The target is a TRASH transcription regulator C-terminal archaeal domain-containing protein from Planctomycetota.

Target sequence: MPPQAVAQQQTMTHQPAVASSGGVINHKLCPVMGEPLGSMGDPVPVTVGGETLFVCCRGCVKKVKADPAKYFAIARNE

Starting nanobody, numbered sequentially like the target: QVQLQESGGGLVQAGGSLRLSCAAAGRTDDTVAMGWFRQAPGKEREFVGTMNLDSGGTYYADSVKGRFIISRDNAKNTVYLQMNSLKPEDTAVYYCAAGEHYRPKEEYYDYWGQGTQVTVSS

Predicted starting complex, target first:
């Protein structure tokens, strides 16, 4: 089936406060490489199922898209 | 498959300048970074600098920052290393490398040139 855009990702994760609105995860490390975002240039956004995380470069985009559940969990639990 | 060929190495006096070239051929659509590493005799190979081929951004080791400049010629698929204010400790074999990740560690680079010698005399 084609991927679904706008799944309502209203999540009751372990975030300490009301997170930023809809879909953009607030995290400081590239979930693929574990390196600080922005340390070597502008981070690259990756959107899957209406959620967005950031990675350090295009090479990491492919990894996130191959296993989104893994990397979105890493980004959320930072 | 990516093939890399370095050129431009040689002997230069301290304080001088030299420009290295790295021509890339083959299938480069997955290449995100092209960079430079160097290895002096009896030392581990070390990172020099790298370019993000998507953005044109560059990143350098502290030991060369301000003296070395990476640039490219998009028409030729070629990356350059302009080395200024050369010091004897810059003497090494310089390797061009290409990879899918824009990082300052050699394990992220899958394709390597054969190296070109740079010798800086005092």

All structures, and the effect of every swap, are inferred from computer predictions rather than measured.

Problem: Trial 1 swaps the nanobody's valine 32 to lysine, histidine 101 to lysine, tyrosine 102 to phenylalanine and proline 104 to alanine. What happens?

Solution: The variant is predicted to bind worse, so the starting design remains the incumbent. The original residues touch target Met33, Met40, Cys57, Arg58 and Gly59, while the variant cannot be placed reliably. Lysines may suit this partly nonpolar, partly positive surface poorly.

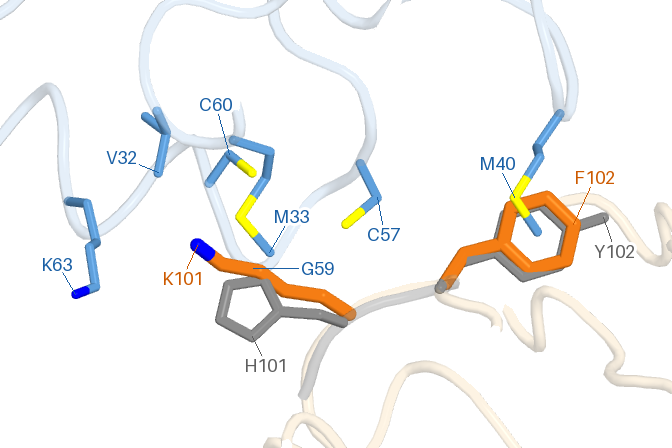
Tyrosine 102 to phenylalanine and histidine 101 to lysine, overlaid on the earlier pose near target Met33 and Met40, with old side chains gray, new ones orange and target residues blue. The close-ups each come from a single predicted structure, whose polar contacts are dashed; only those that persist from model to model count as bonds in the text.

Problem: Trial 2 swaps tyrosine 59 to glutamate and histidine 101 to serine. How does it fare?

Solution: The pair is predicted to destabilize the complex. Rings that rest against target Met40, Met33 and Gly59 are removed, and the binding position becomes uncertain. Either loss could be responsible.

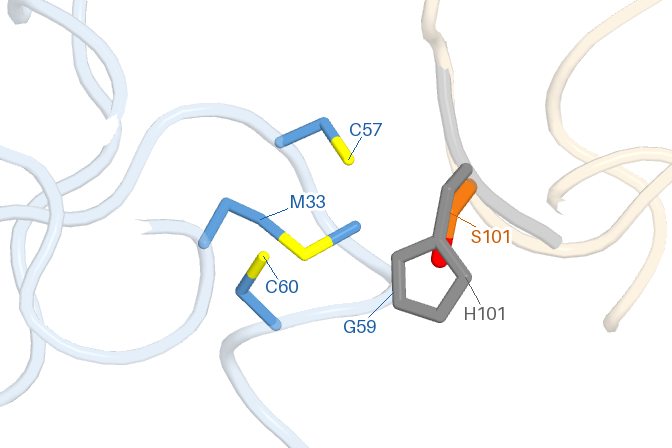
Histidine 101 to serine, overlaid on the earlier pose near target Met33 and Gly59.

Problem: What follows in trial 3 from glycine 57 to serine, histidine 101 to phenylalanine, arginine 103 to glycine and lysine 105 to arginine?

Solution: This design is predicted to bind better and becomes the incumbent. Phe101 keeps histidine's contacts with target Met33 and Gly59 and adds Cys60 and Lys63. Binder Ser57 and Gly103 graze target Met40, Arg103's packing against target Glu35 goes, and position 105 still brushes that glutamate. The broader nonpolar contact may help, though no swap is isolated.

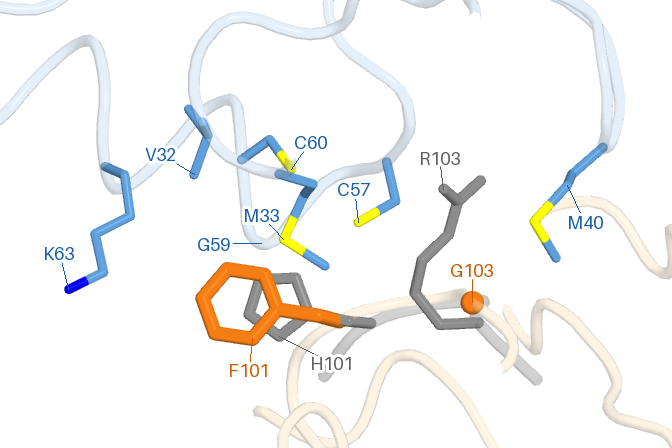
Histidine 101 to phenylalanine and arginine 103 to glycine, near target Met33, Met40 and Lys63.

Problem: Trial 4 swaps aspartate 54 to leucine. What is the effect?

Solution: Predicted binding is far worse. Asp54 lies against target Arg58 and forms a salt bridge with it. Leucine cannot pair with that charge, which may explain why no dependable pose emerges.

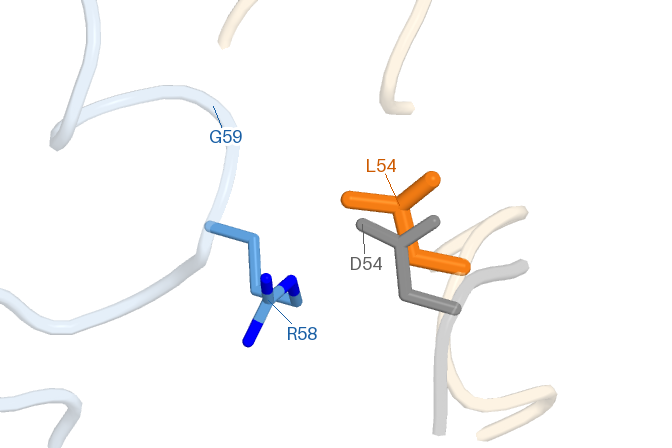
Aspartate 54 to leucine, beside target Arg58.

Problem: What does tyrosine 59 to tryptophan do in trial 5?

Solution: It is predicted to destabilize the complex. Tyr59 rests on target Met40, whereas the variant's placement is unclear. The larger ring may fit poorly.

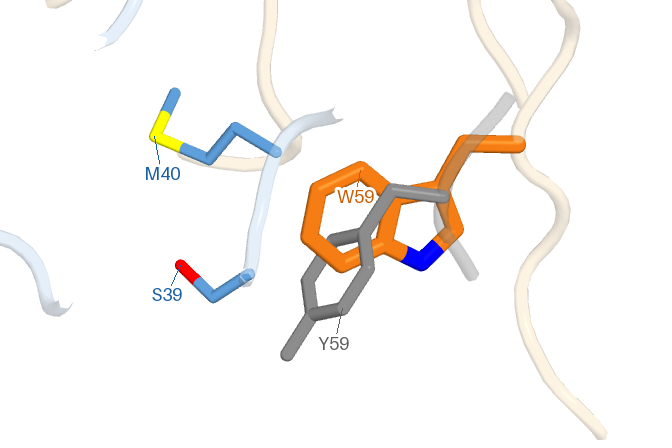
Tyrosine 59 to tryptophan, beside target Ser39 and Met40.

Problem: Trial 6 swaps proline 104 to histidine. How does it compare?

Solution: The swap is predicted to stabilize the complex and is kept. Proline's packing on target Met40 gives way to light contact with Glu35 and Met40, while binder Phe101 gains target Cys57. Replacing rigid proline may let the CDR3 loop settle differently.

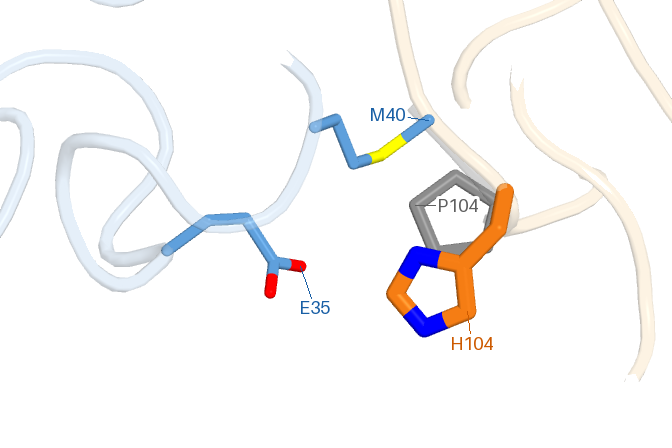
Proline 104 to histidine, near target Glu35 and Met40.

Problem: Trial 7 combines valine 32 to threonine, aspartate 54 to glutamate, phenylalanine 101 to leucine and glycine 103 to serine. What results?

Solution: The variant is predicted to bind far worse. Binder Val32 and Asp54, both touching target Arg58, change along with the broadly packed Phe101. Without a reliable pose, the cause stays unresolved.

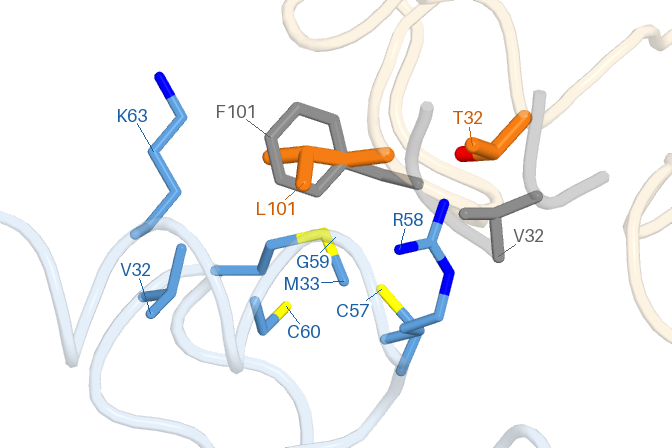
Phenylalanine 101 to leucine and valine 32 to threonine, near target Met33, Cys57 and Arg58.

Problem: How does trial 8 fare with aspartate 30 to tyrosine, threonine 50 to serine, tyrosine 102 to histidine and tyrosine 108 to phenylalanine?

Solution: These swaps are predicted to destabilize the complex greatly. In the incumbent, Asp30 pairs with target Lys62, while Tyr102 and Tyr108 hydrogen-bond to the target's Met40 backbone and Glu35, respectively. Losing these bonds may contribute, but the new arrangement is uncertain.

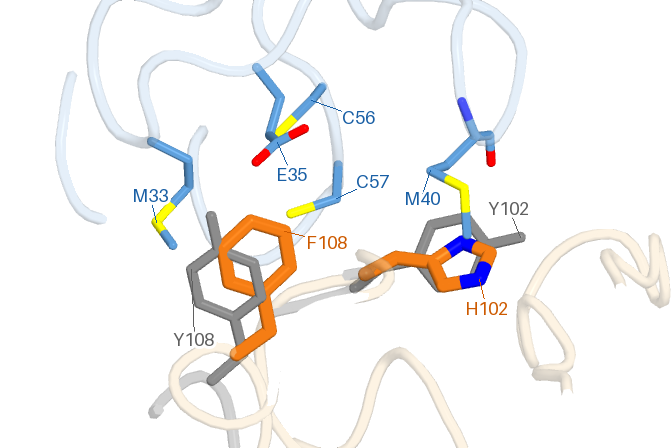
Tyrosine 102 to histidine and tyrosine 108 to phenylalanine, near target Glu35 and Met40.

Problem: Trial 9 swaps aspartate 30 to glutamate, asparagine 52 to aspartate, phenylalanine 101 to isoleucine and tyrosine 108 to aspartate. What happens?

Solution: Much worse binding is predicted, with no trustworthy pose. Two rings that touch target Met33 disappear, and Asp108 could repel target Glu35, though neither explanation is tested alone here.

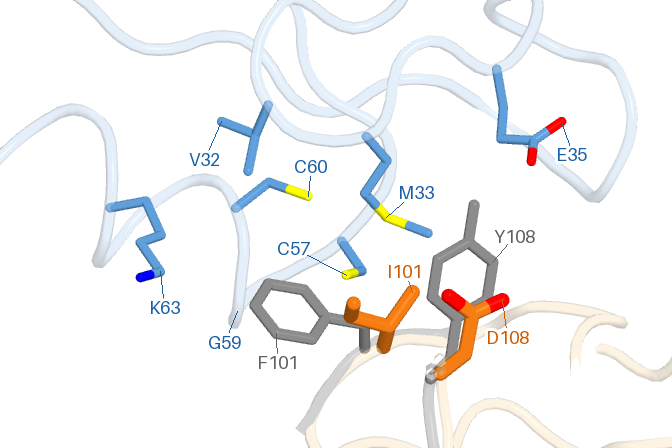
Phenylalanine 101 to isoleucine and tyrosine 108 to aspartate, overlaid on the earlier pose near target Met33 and Glu35.

Problem: What does phenylalanine 101 to leucine do by itself in trial 10?

Solution: The design is predicted to bind worse. Leucine retains target Met33, Gly59, Cys60 and Lys63 but loses Cys57, suggesting that a flat nonpolar ring fills this patch more completely.

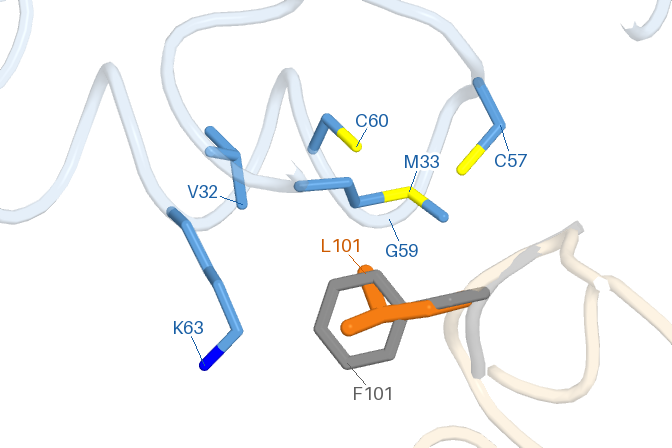
Phenylalanine 101 to leucine, among target Met33, Cys57 and Lys63.

Problem: Trial 11 swaps tyrosine 102 to phenylalanine. What is the outcome?

Solution: The swap is predicted to destabilize the complex. The ring still meets target Met40 and Cys57, but the hydrogen bond to the Met40 backbone vanishes, implying that the hydroxyl matters.

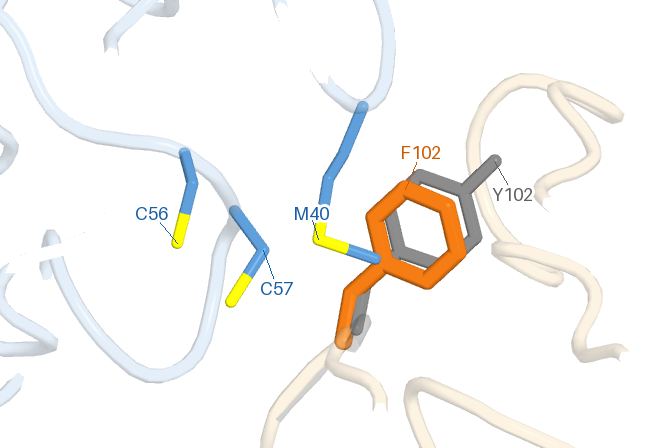
Tyrosine 102 to phenylalanine, beside target Met40 and Cys57.

Problem: Trial 12 combines aspartate 29 to serine, aspartate 54 to tyrosine, phenylalanine 101 to tyrosine and tyrosine 108 to glycine. How does it compare?

Solution: It is predicted to bind far worse, and its contacts cannot be assigned. Losing Asp54's salt bridge to target Arg58 is a plausible cause, as in trial 4, as is removing Tyr108 from target Met33 and Glu35.

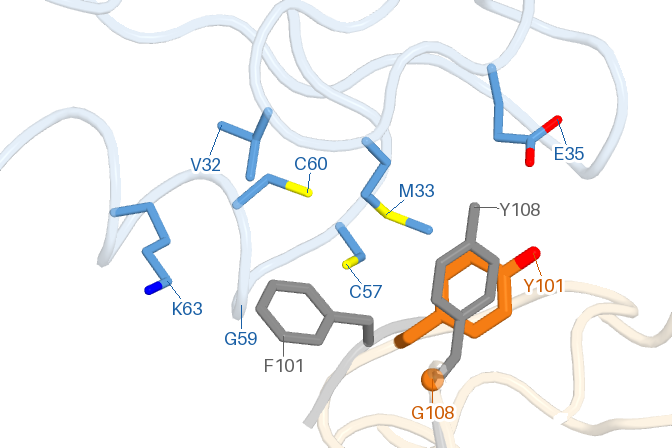
Phenylalanine 101 to tyrosine and tyrosine 108 to glycine, overlaid on the earlier pose near target Met33 and Glu35.

Problem: What follows from histidine 104 to proline and arginine 105 to lysine in trial 13?

Solution: Predicted binding worsens. Light contacts give way to Pro104 packing against target Met40 and a Lys105 salt bridge with target Glu35, so the contacts do not explain the result.

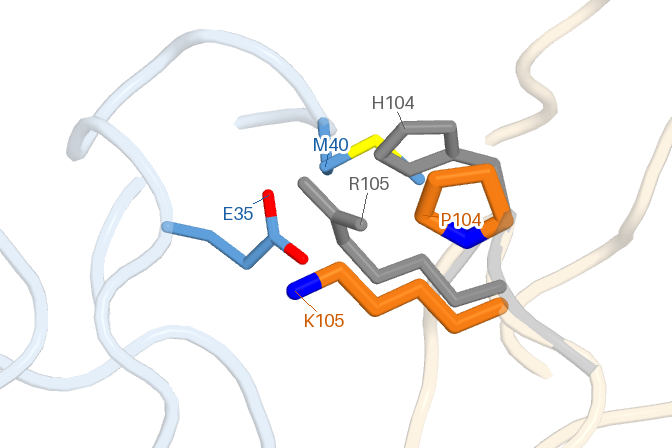
Histidine 104 to proline and arginine 105 to lysine, near target Glu35 and Met40.

Problem: Trial 14 swaps aspartate 29 to serine and glycine 103 to serine. What results?

Solution: The pair is predicted to stabilize the complex greatly, giving a new incumbent. Position 29 keeps its backbone hydrogen bond to target Arg58, and position 103 still grazes target Met33 and Met40. Elsewhere, binder His104 gains a hydrogen bond to target Glu35 as binder Tyr108 loses its own, and binder Arg105 gains one to the target's Met33 backbone. The benefit may be indirect, and could come from either swap or both.

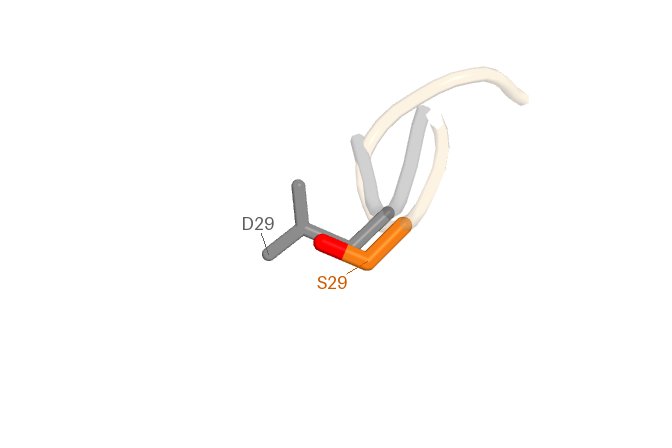
Aspartate 29 to serine, with no target residue close enough to draw.

Problem: What does asparagine 52 to methionine do in trial 15?

Solution: Binding is predicted to be far worse. Asn52 only brushes target Cys56 and Cys57, yet the variant has no settled placement. There may be little room for a longer side chain.

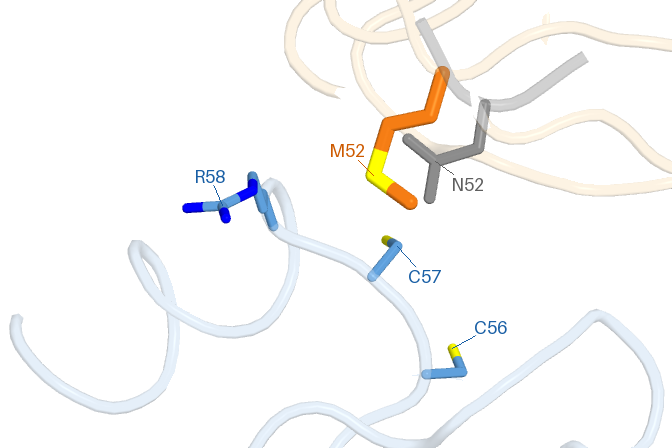
Asparagine 52 to methionine, near target Cys56, Cys57 and Arg58.

Problem: Trial 16 swaps the binder's valine 32 to alanine. How does it fare?

Solution: The variant is predicted to bind worse. Valine sits against target Cys57 and Arg58, while alanine scarcely reaches Arg58, and binder Arg105 loses its bond to target Met33. A new salt bridge from binder Glu100 to target Lys62 apparently fails to compensate.

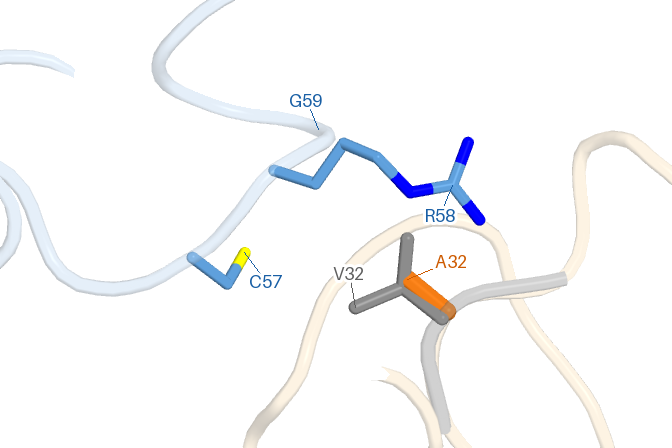
Valine 32 to alanine, beside target Cys57 and Arg58.

Problem: Trial 17 swaps tyrosine 59 to arginine. What is the effect?

Solution: The swap is predicted to destabilize the complex severely. Packing on target Met40 dwindles, and binder His104 and Arg105 lose their hydrogen bonds to the target. Together with trial 5, this suggests that both tyrosine's ring and its size matter.

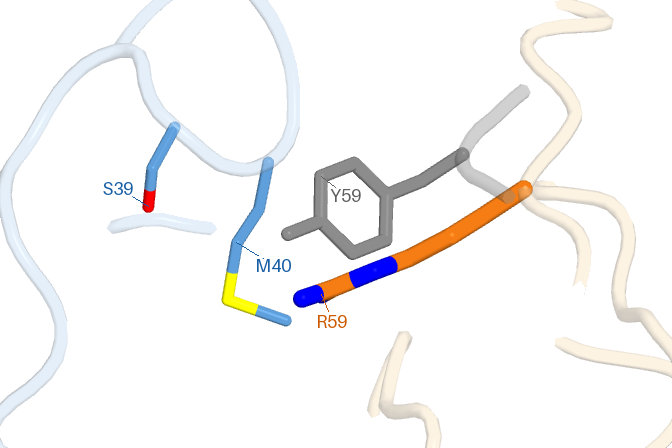
Tyrosine 59 to arginine, beside target Ser39 and Met40.

The best design comes from trial 14 and also carries the swaps of trials 3 and 6. It is predicted to bind far better than the start, with a confidently modelled interface.

Final sequence: QVQLQESGGGLVQAGGSLRLSCAAAGRTSDTVAMGWFRQAPGKEREFVGTMNLDSGSTYYADSVKGRFIISRDNAKNTVYLQMNSLKPEDTAVYYCAAGEFYSHREEYYDYWGQGTQVTVSS

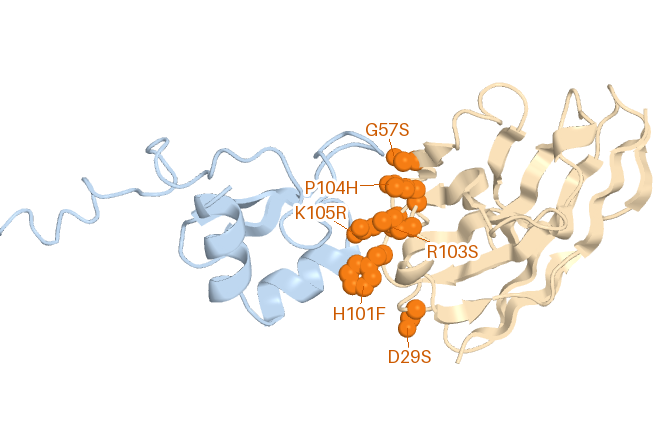
The final complex, with the target pale blue, the binder pale orange and side chains that differ from the start as orange spheres.

Against this target, the predictions favor particular aromatic residues on the binder: Phe101 across target Met33, Cys57 and the adjoining helix, Tyr59 on target Met40, and Tyr102 supplying both packing and a hydrogen bond to that methionine. Binder Tyr108 also covers target Met33, although it is never tested alone.

Along the target's positively charged helix, they favor binder Asp54 paired with target Arg58 and binder Val32 packed beside it. Binder Asp30 pairs with target Lys62, and positions 29 and 31 hold target Arg58 through their backbones. Binder His104 and Arg105 provide polar partners for target Glu35, and serines at 29 and 103 are favored as a pair. The predictions argue against removing the charge at 54, shrinking 32, lengthening 52, or replacing the rings at 59, 101 and 102, even with close chemical relatives.